Client: A tyrosine stands in a loop at the site on my target, transcript cleavage factor GreA from Fodinibius sp. What should a small helical binder offer it and its neighbours?

The target sequence: MSNVILRDTYNVLVNKIKELKKEVRENSNQIGEAADFGDLRENAEYKAAKEKQAMLFSTLNRLEPYLTAIIIEKKEIGTEVVSLGTTVKLKDLVTQKVVSYTFVGPVEYELEIYPSIVTYTSPLGKALVGKKKGEFVDIELPKQSSKFLILDIEAAS

The starting minibinder: MSKEKILKIIEEFEKEIEEQGDEIELQGMKYLLLNIMAKNPDDEELKERIKKAIEKYEKRKNQ

Folding the sequences together gives this model.
């Protein structure tokens, strides 16, 4: 999916993959111990260990490919438009409150690297991506409409 | 960012276009490349290369 990843994301990912591989090894031992019983179909421990194995492999298959992604360093993040790795400062023109969001991809979201985020797939993210400082952004949600002014775009820290 | 690294990003973008990658992710890569172009105002060859890649994306999107 993403062919690029932020440096901070990569650093967290490496540790997460190490942890997952350790869990795979422990889970493999649990499966082997449970398999030594003669009736594998009715062994609750065997069934639970196999279910955990499926979850671990699913997570690894989703995350491990990002280890070969192109790493974007903090100083390399451009701020002409809202994109991956930018933090956008917004003024809500209805409430007059100022909020900030960091624009992230799926890996950054899953690893919970940043505190206040927006993703490509959210209504706010779709409205923000590609916008410049000084532009207005209209967001129409089922029960509310909001208008924001983009005050500033910075590289995420 | 090195010119070699920028070219790798462009090539990955073009590869995703040809492999019919996710539209939202392709749009995100487009804007990453626009930011790279803005940070390299004096490199006309690089800017033209990025513009060609984005044009390829836009043609696919409109079909």
């Amino acid at each position: 999916m993403s062919n690029v990843i932020l440096r901070d994301t990569y650093n967290v990912l490496v540790n997460k993959i190490k942890e997952l591989k350790k869990e795979v090894r422990e889970n493999s031992n649990q499966i082997g111990e449970a398999a030594d019983f003669g009736d594998l179909r009715e062994n609750a421990e065997y069934k639970a260990a196999k279910e955990k194995q499926a979850m671990l492999f699913s997570t690894l298959n989703r995350l491990e490919p990002y280890l070969t992604a192109i790493i974007i360093e903090k100083k390399e993040i451009g701020t002409e438009v809202v994109s991956l790795g930018t933090t956008v400062k917004l003024k809500d023109l209805v409430t007059q409150k100022v909020v900030s969001y960091t624009f992230v991809g799926p890996v950054e979201y899953e690893l919970e690297i940043y505190p206040s985020i927006v993703t490509y797939t959210s209504p706010l993210g779709k409205a923000l991506v590609g916008k410049k400082k000084g532009e207005f952004v209209d967001i129409e949600l089922p029960k509310q409409s909001s208008k924001f002014l983009i005050l500033d775009i910075e590289a995420a820290s | 960012m090195s010119k070699e690294k920028i070219l790798k990003i462009i090539e990955e973008f073009e590869k995703e276009i040809e492999e019919q990658g996710d539209e939202i992710e392709l749009q995100g890569m487009k804007y990453l490349l626009l930011n790279i172009m803005a940070k390299n105002p004096d490199d006309e060859e690089l800017k033209e290369r990025i513009k060609k890649a984005i044009e390829k994306y836009e043609k696919r999107k409109n079909q």

Consultant: That tyrosine is the target's Y120, in a site made largely of loops. The binder meets the site with its first two helices. Every structure and outcome here comes from a prediction model, with no binding measured. Each step is compared with the incumbent, the best design so far.

Client: Take E25V, in the binder's second helix, where the glutamate only grazes the target's M1 and P106.

Consultant: In silico it is level with the incumbent, so E25 stays. Valine rests against the target's M1, apparently too small a gain to matter.

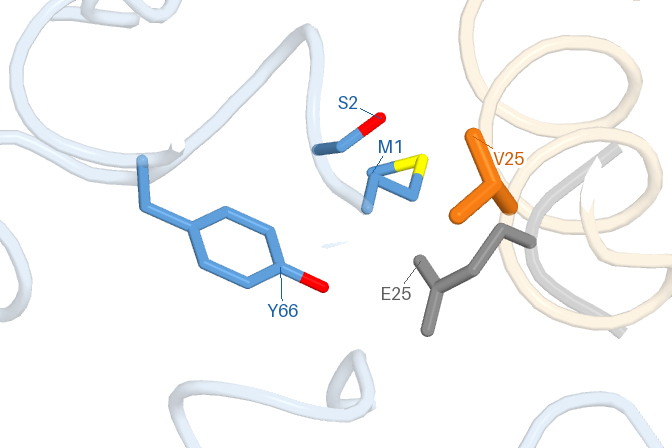
E25V near the target's M1, S2 and Y66, with the old binder laid onto the new pose, the old side chain gray, the new one orange and target residues blue. Dashes in these pictures mark polar contacts in a single prediction; the text follows the consensus of the predictions, so the two can differ.

Client: What about Y31R? That second-helix tyrosine lies against the target's V81, V129 and G130.

Consultant: The variant is expected to be a much weaker binder, and the model cannot place it reliably. Two valines and a glycine probably suit a flat aromatic ring better than a flexible, charged chain.

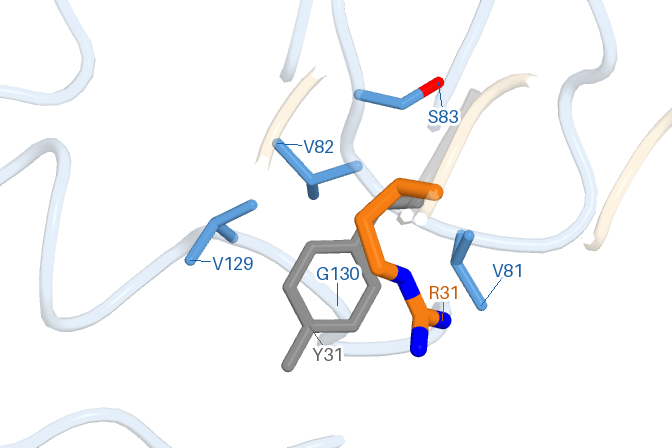
Y31R with the target's V81, V82, S83, V129 and G130.

Client: Next door, L32 touches the target's V4. How does L32H fare?

Consultant: It underperforms badly in silico, with no dependable binding arrangement. Histidine likely brings polar nitrogens into a spot that favors hydrocarbon.

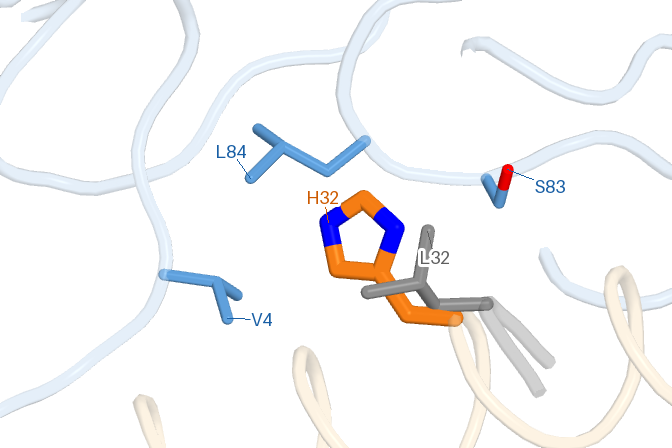
L32H with the target's V4, S83 and L84.

Client: In the first helix there is K5R. The lysine leans on the target's I70 and E76, forms a salt bridge with E76 and hydrogen-bonds to the backbone of I71.

Consultant: Expect a weaker binder, and one whose placement is uncertain. The charge is preserved, so perhaps arginine's broad tip fits poorly where lysine's compact one reaches both backbone and acid.

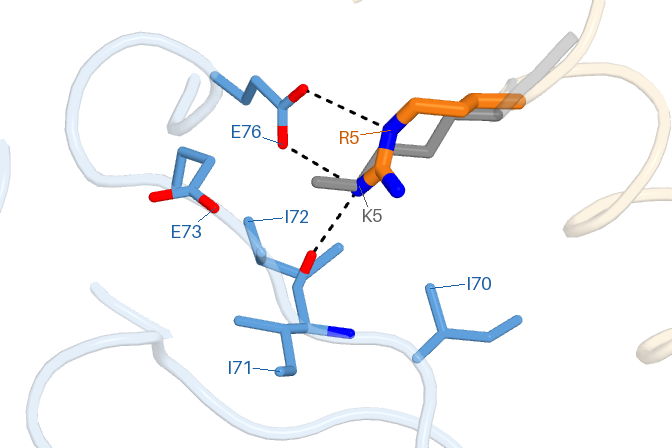
K5R with the target's I70, I71, I72, E73 and E76.

Client: And E16R+Q27K? In the first helix, E16 touches and hydrogen-bonds to the target's N3; in the second, Q27 skims its V129.

Consultant: The pair outperforms the starting design in silico and becomes the incumbent. R16 hydrogen-bonds to the target's S2, K27 settles against V129, and the binder's M29 gains contact with the target's M1. A closer fit along the second helix may help, but neither change can be credited alone.

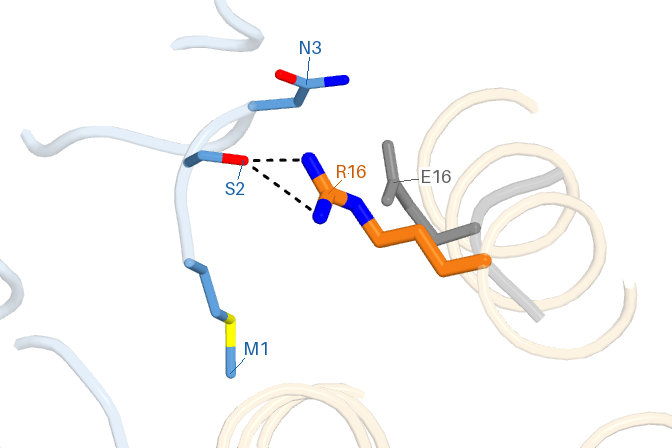
E16R, one of the paired changes, with the target's M1, S2 and N3.

Client: I9, in the first helix, sits against the target's I70. What does I9T do?

Consultant: Predicted binding is far weaker, and no trustworthy pose emerges. Threonine keeps the branched shape but is shorter and polar, which presumably spoils a hydrophobic contact with the target's strand.

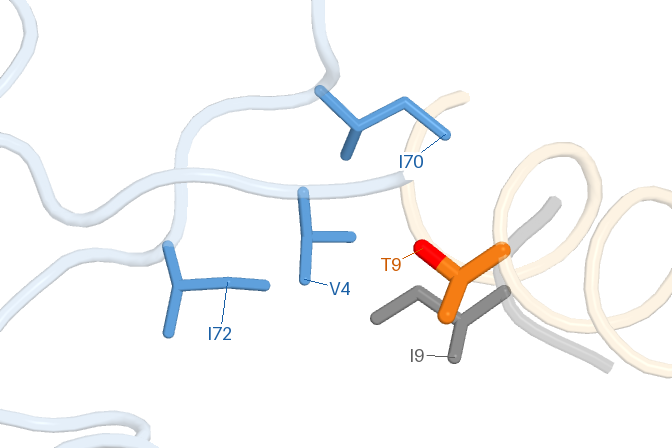
I9T with the target's V4, I70 and I72.

Client: Consider I24A. This second-helix isoleucine presses on the target's Y120 and K126.

Consultant: It is expected to be a stronger binder and takes over as incumbent. Alanine meets the target's T121. Elsewhere, the binder's L32 and N35 reach the target's I77, and the binder's M1 reaches I72. Removing bulk may let the helix seat more comfortably.

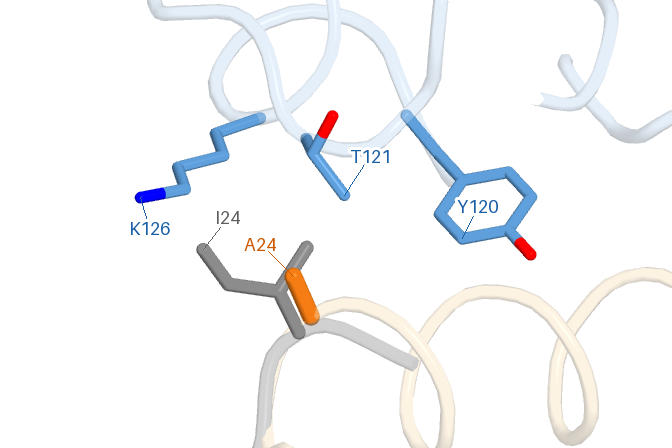
I24A with the target's Y120, T121 and K126.

Client: What of Y31Q, where the ring still covers the target's V81, V129 and G130?

Consultant: It underperforms the incumbent by a wide margin in silico. Glutamine touches the target's S83, V129 and G130 but misses V81, and the binder's L32 and N35 lose the target's I77. Taken with arginine, this suggests that a polar chain, charged or neutral, cannot replace the ring's broad face.

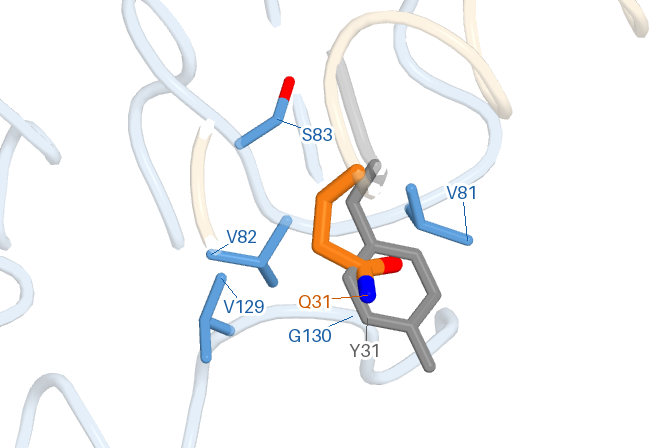
Y31Q with the target's V81, V82, S83, V129 and G130.

Client: Then I9Q? The isoleucine now touches the target's V4 as well as I70.

Consultant: A much weaker binder is expected, with no credible docking arrangement. Glutamine is longer than threonine, yet both cost heavily, so polarity is the likelier problem.

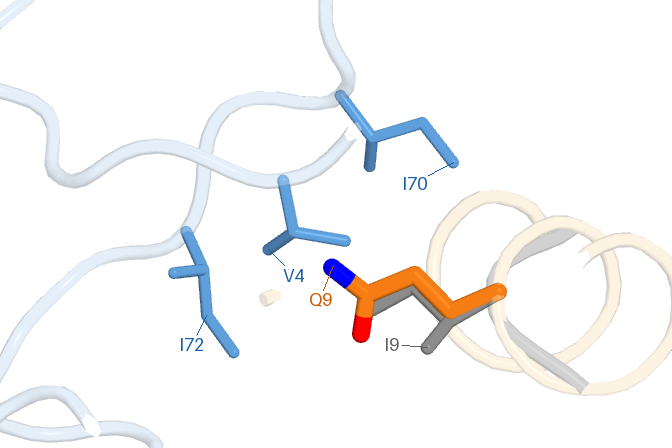
I9Q with the target's V4, I70 and I72, the variant laid onto the earlier design's pose.

Client: How about E25R? In this incumbent, the glutamate hydrogen-bonds to the backbone of the target's S2 and lies against Y120.

Consultant: In silico, the variant underperforms. Arginine still bonds to S2 and touches Y120, but the binder's A24, I9 and M1 lose the target's T121, V4 and I72, respectively. Its bulky tip may nudge the binder out of position, though the local contacts alone do not explain the drop.

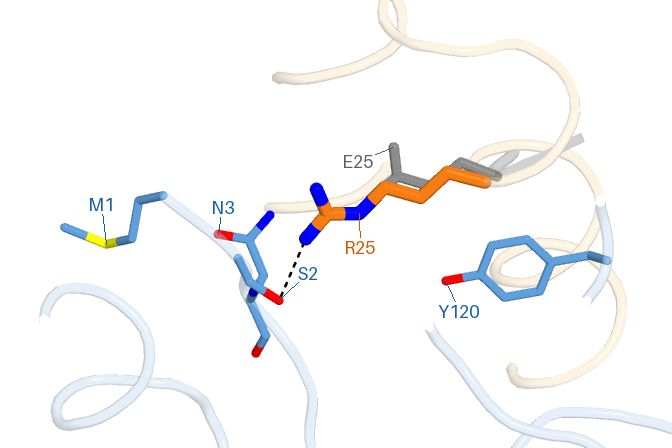
E25R with the target's M1, S2, N3 and Y120.

Client: Now N35A, in the second helix. The asparagine touches the target's I77 and G78, and hydrogen-bonds to S83 and the backbone of G78, E80 and V81.

Consultant: That design is expected to be a far weaker binder. Alanine only brushes the target's V81 and S83, and the binder's E25 and K27 lose the target's Y120 and V129. An amide both donates and accepts hydrogen bonds, so it probably anchors this loop as a methyl group cannot.

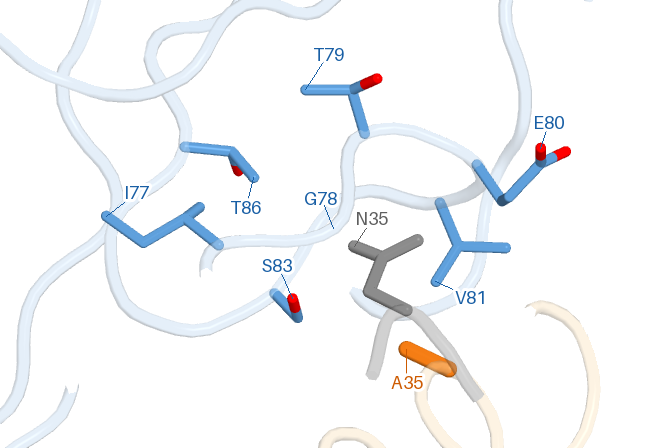
N35A with the target's I77, G78, T79, E80, V81, S83 and T86.

Client: G28 lies in the same helix, with only a glancing touch on the target's V129. What happens with G28A?

Consultant: It outperforms the incumbent in silico and replaces it. The new methyl group rests on the target's Y120, and the binder's K39 gains a hydrogen bond to the backbone of the target's K75, although the contacts with I77 go. Alanine plausibly fills a small gap, and it also favors a helix more than glycine does.

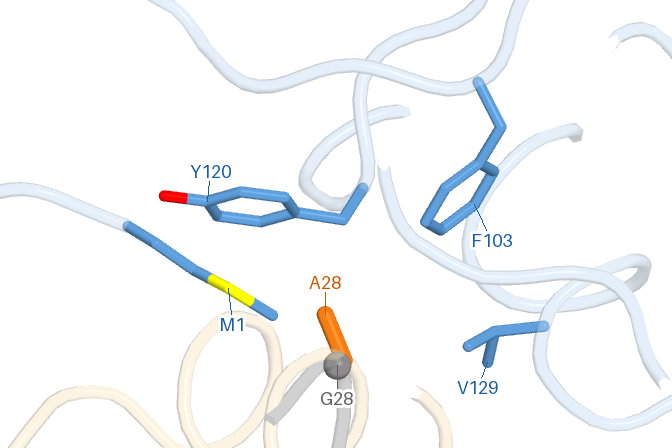
G28A with the target's M1, F103, Y120 and V129.

Client: What about D22E+K51E? The binder's D22 is in a loop and K51 in its third helix, and neither has a lasting target contact.

Consultant: The pair ties with the incumbent in silico and is not kept. Neither glutamate engages the target. Contacts shift elsewhere, with the binder's L32 gaining the target's I77 and L84 and its A24 losing T121, to no net effect.

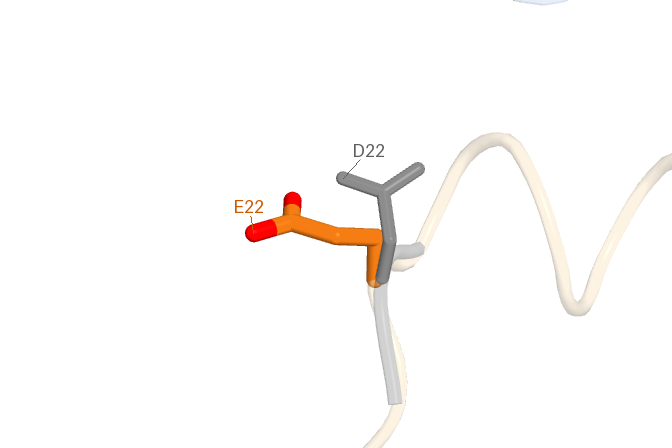
D22E, one of the paired changes, with no target residue near enough to draw.

Client: And D22E alone, at that same loop position clear of the target?

Consultant: Predicted binding is essentially unchanged, so D22 stays. The longer acid also finds no steady partner, and probably just faces solvent.

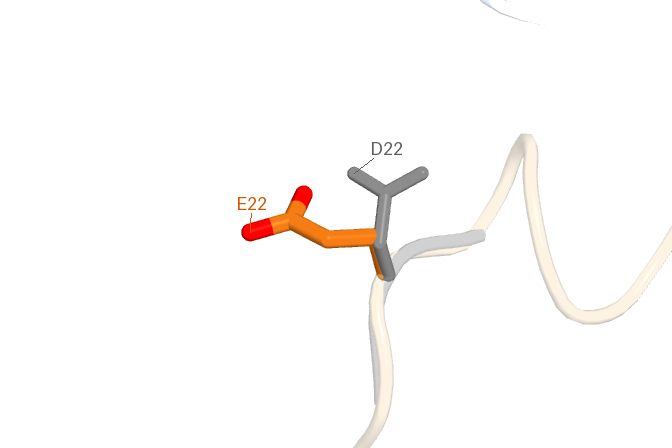
D22E alone, with no target residue within drawing range.

Client: The binder's K27 lies along the target's V129. How does K27I compare?

Consultant: It neither outperforms nor underperforms in silico. Isoleucine keeps the V129 contact, while the binder's E25 loses a hydrogen bond to the backbone of the target's M1. Lysine's hydrocarbon stem may already supply what the valine needs.

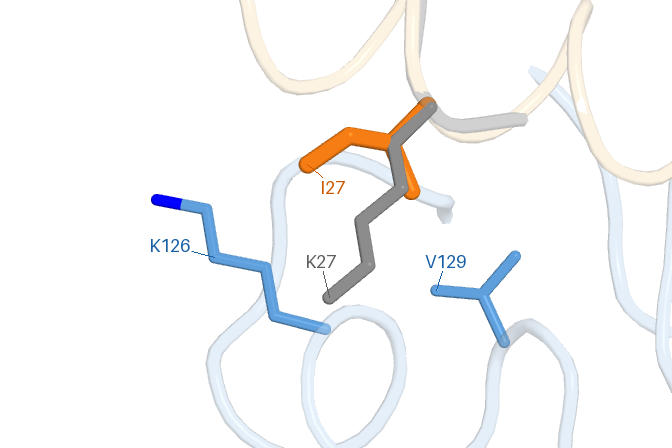
K27I with the target's K126 and V129.

Client: What does K27L make of the lysine's contact with that same V129?

Consultant: It is expected to bind about as well as the incumbent, which stands. Leucine also touches the target's V129, so neither charge nor branching seems to matter much here.

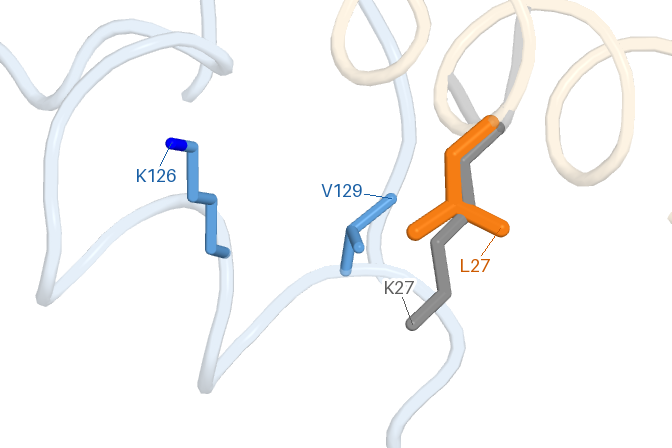
K27L with the target's K126 and V129.

Client: Take G21A, at a binder loop glycine with no stable hold on the target.

Consultant: The two designs are comparable in silico, and glycine remains. Alanine stays clear of the target too, so its methyl group apparently has no gap to fill.

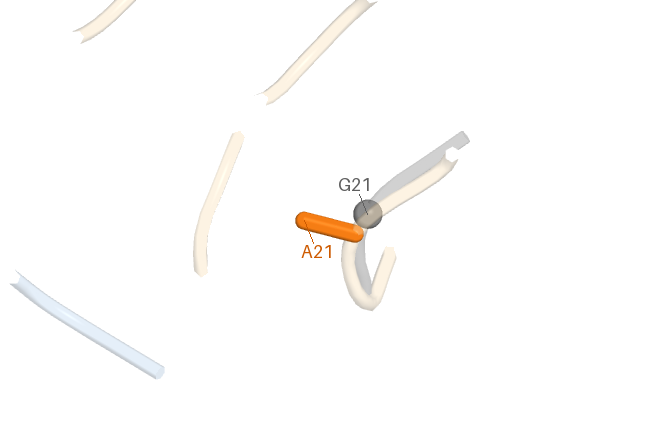
G21A, with no target residue close enough to show.

Client: And E25K? The glutamate now touches the target's M1 and Y120 and hydrogen-bonds to the backbone of M1 and S2.

Consultant: Expected binding is much the same, and E25 is retained. Lysine keeps the Y120 contact and bonds to the target's N3 instead. Since valine was also tolerated, in the starting design, arginine's setback seems to reflect its shape more than its charge.

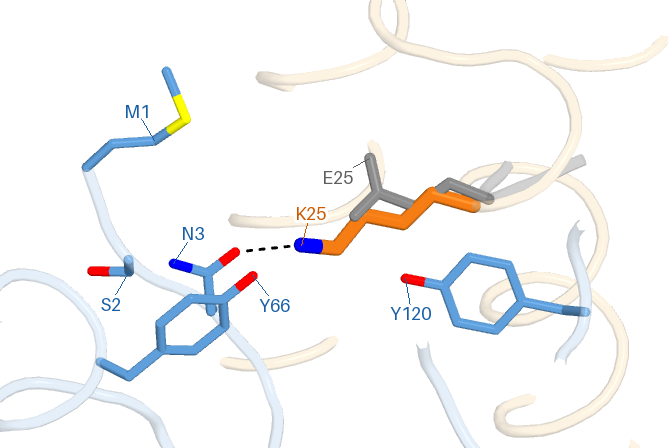
E25K with the target's M1, S2, N3, Y66 and Y120.

Client: Which design comes out best overall?

Consultant: The one carrying E16R+Q27K+I24A+G28A. It is expected to be a much stronger binder than the starting design, and its modelled interface is confident.

Its sequence: MSKEKILKIIEEFEKRIEEQGDEAELKAMKYLLLNIMAKNPDDEELKERIKKAIEKYEKRKNQ

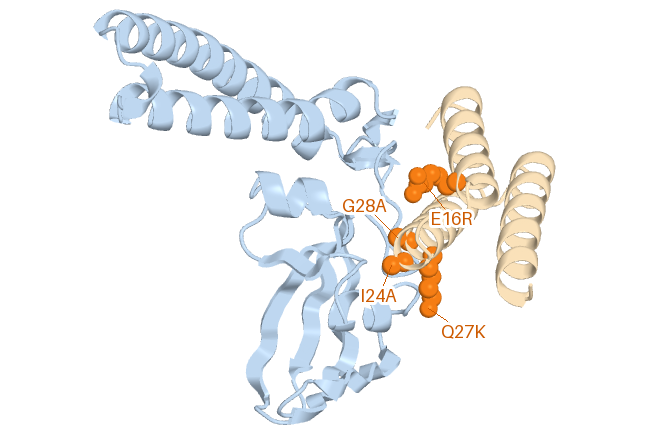
The final complex, with the target pale blue, the binder pale orange and the side chains that differ from the start as orange spheres.

Client: So what does this target want from a binder?

Consultant: The predictions favor hydrophobic contacts alongside precisely placed polar groups. In the binder's second helix, that means an aromatic Y31 over the target's V81, V129 and G130, a nonpolar L32, which ends up against the target's I72, and the N35 amide bonding to S83 and the loop backbone at G78, E80 and V81. In the first helix, they favor a hydrophobic I9 against the target's I70, and lysine at position 5 to reach the target's E76 and the backbone of I71.

Facing the target's Y120, alanine is preferred: it does better than isoleucine at binder position 24 and better than glycine at 28. Position 27 accepts lysine, isoleucine or leucine beside the target's V129, while the changes at 21, 22 and 51 make little difference. The predictions argue against polar replacements at binder positions 9, 31 and 32, against removing the amide at 35, and against arginine at 5 or 25.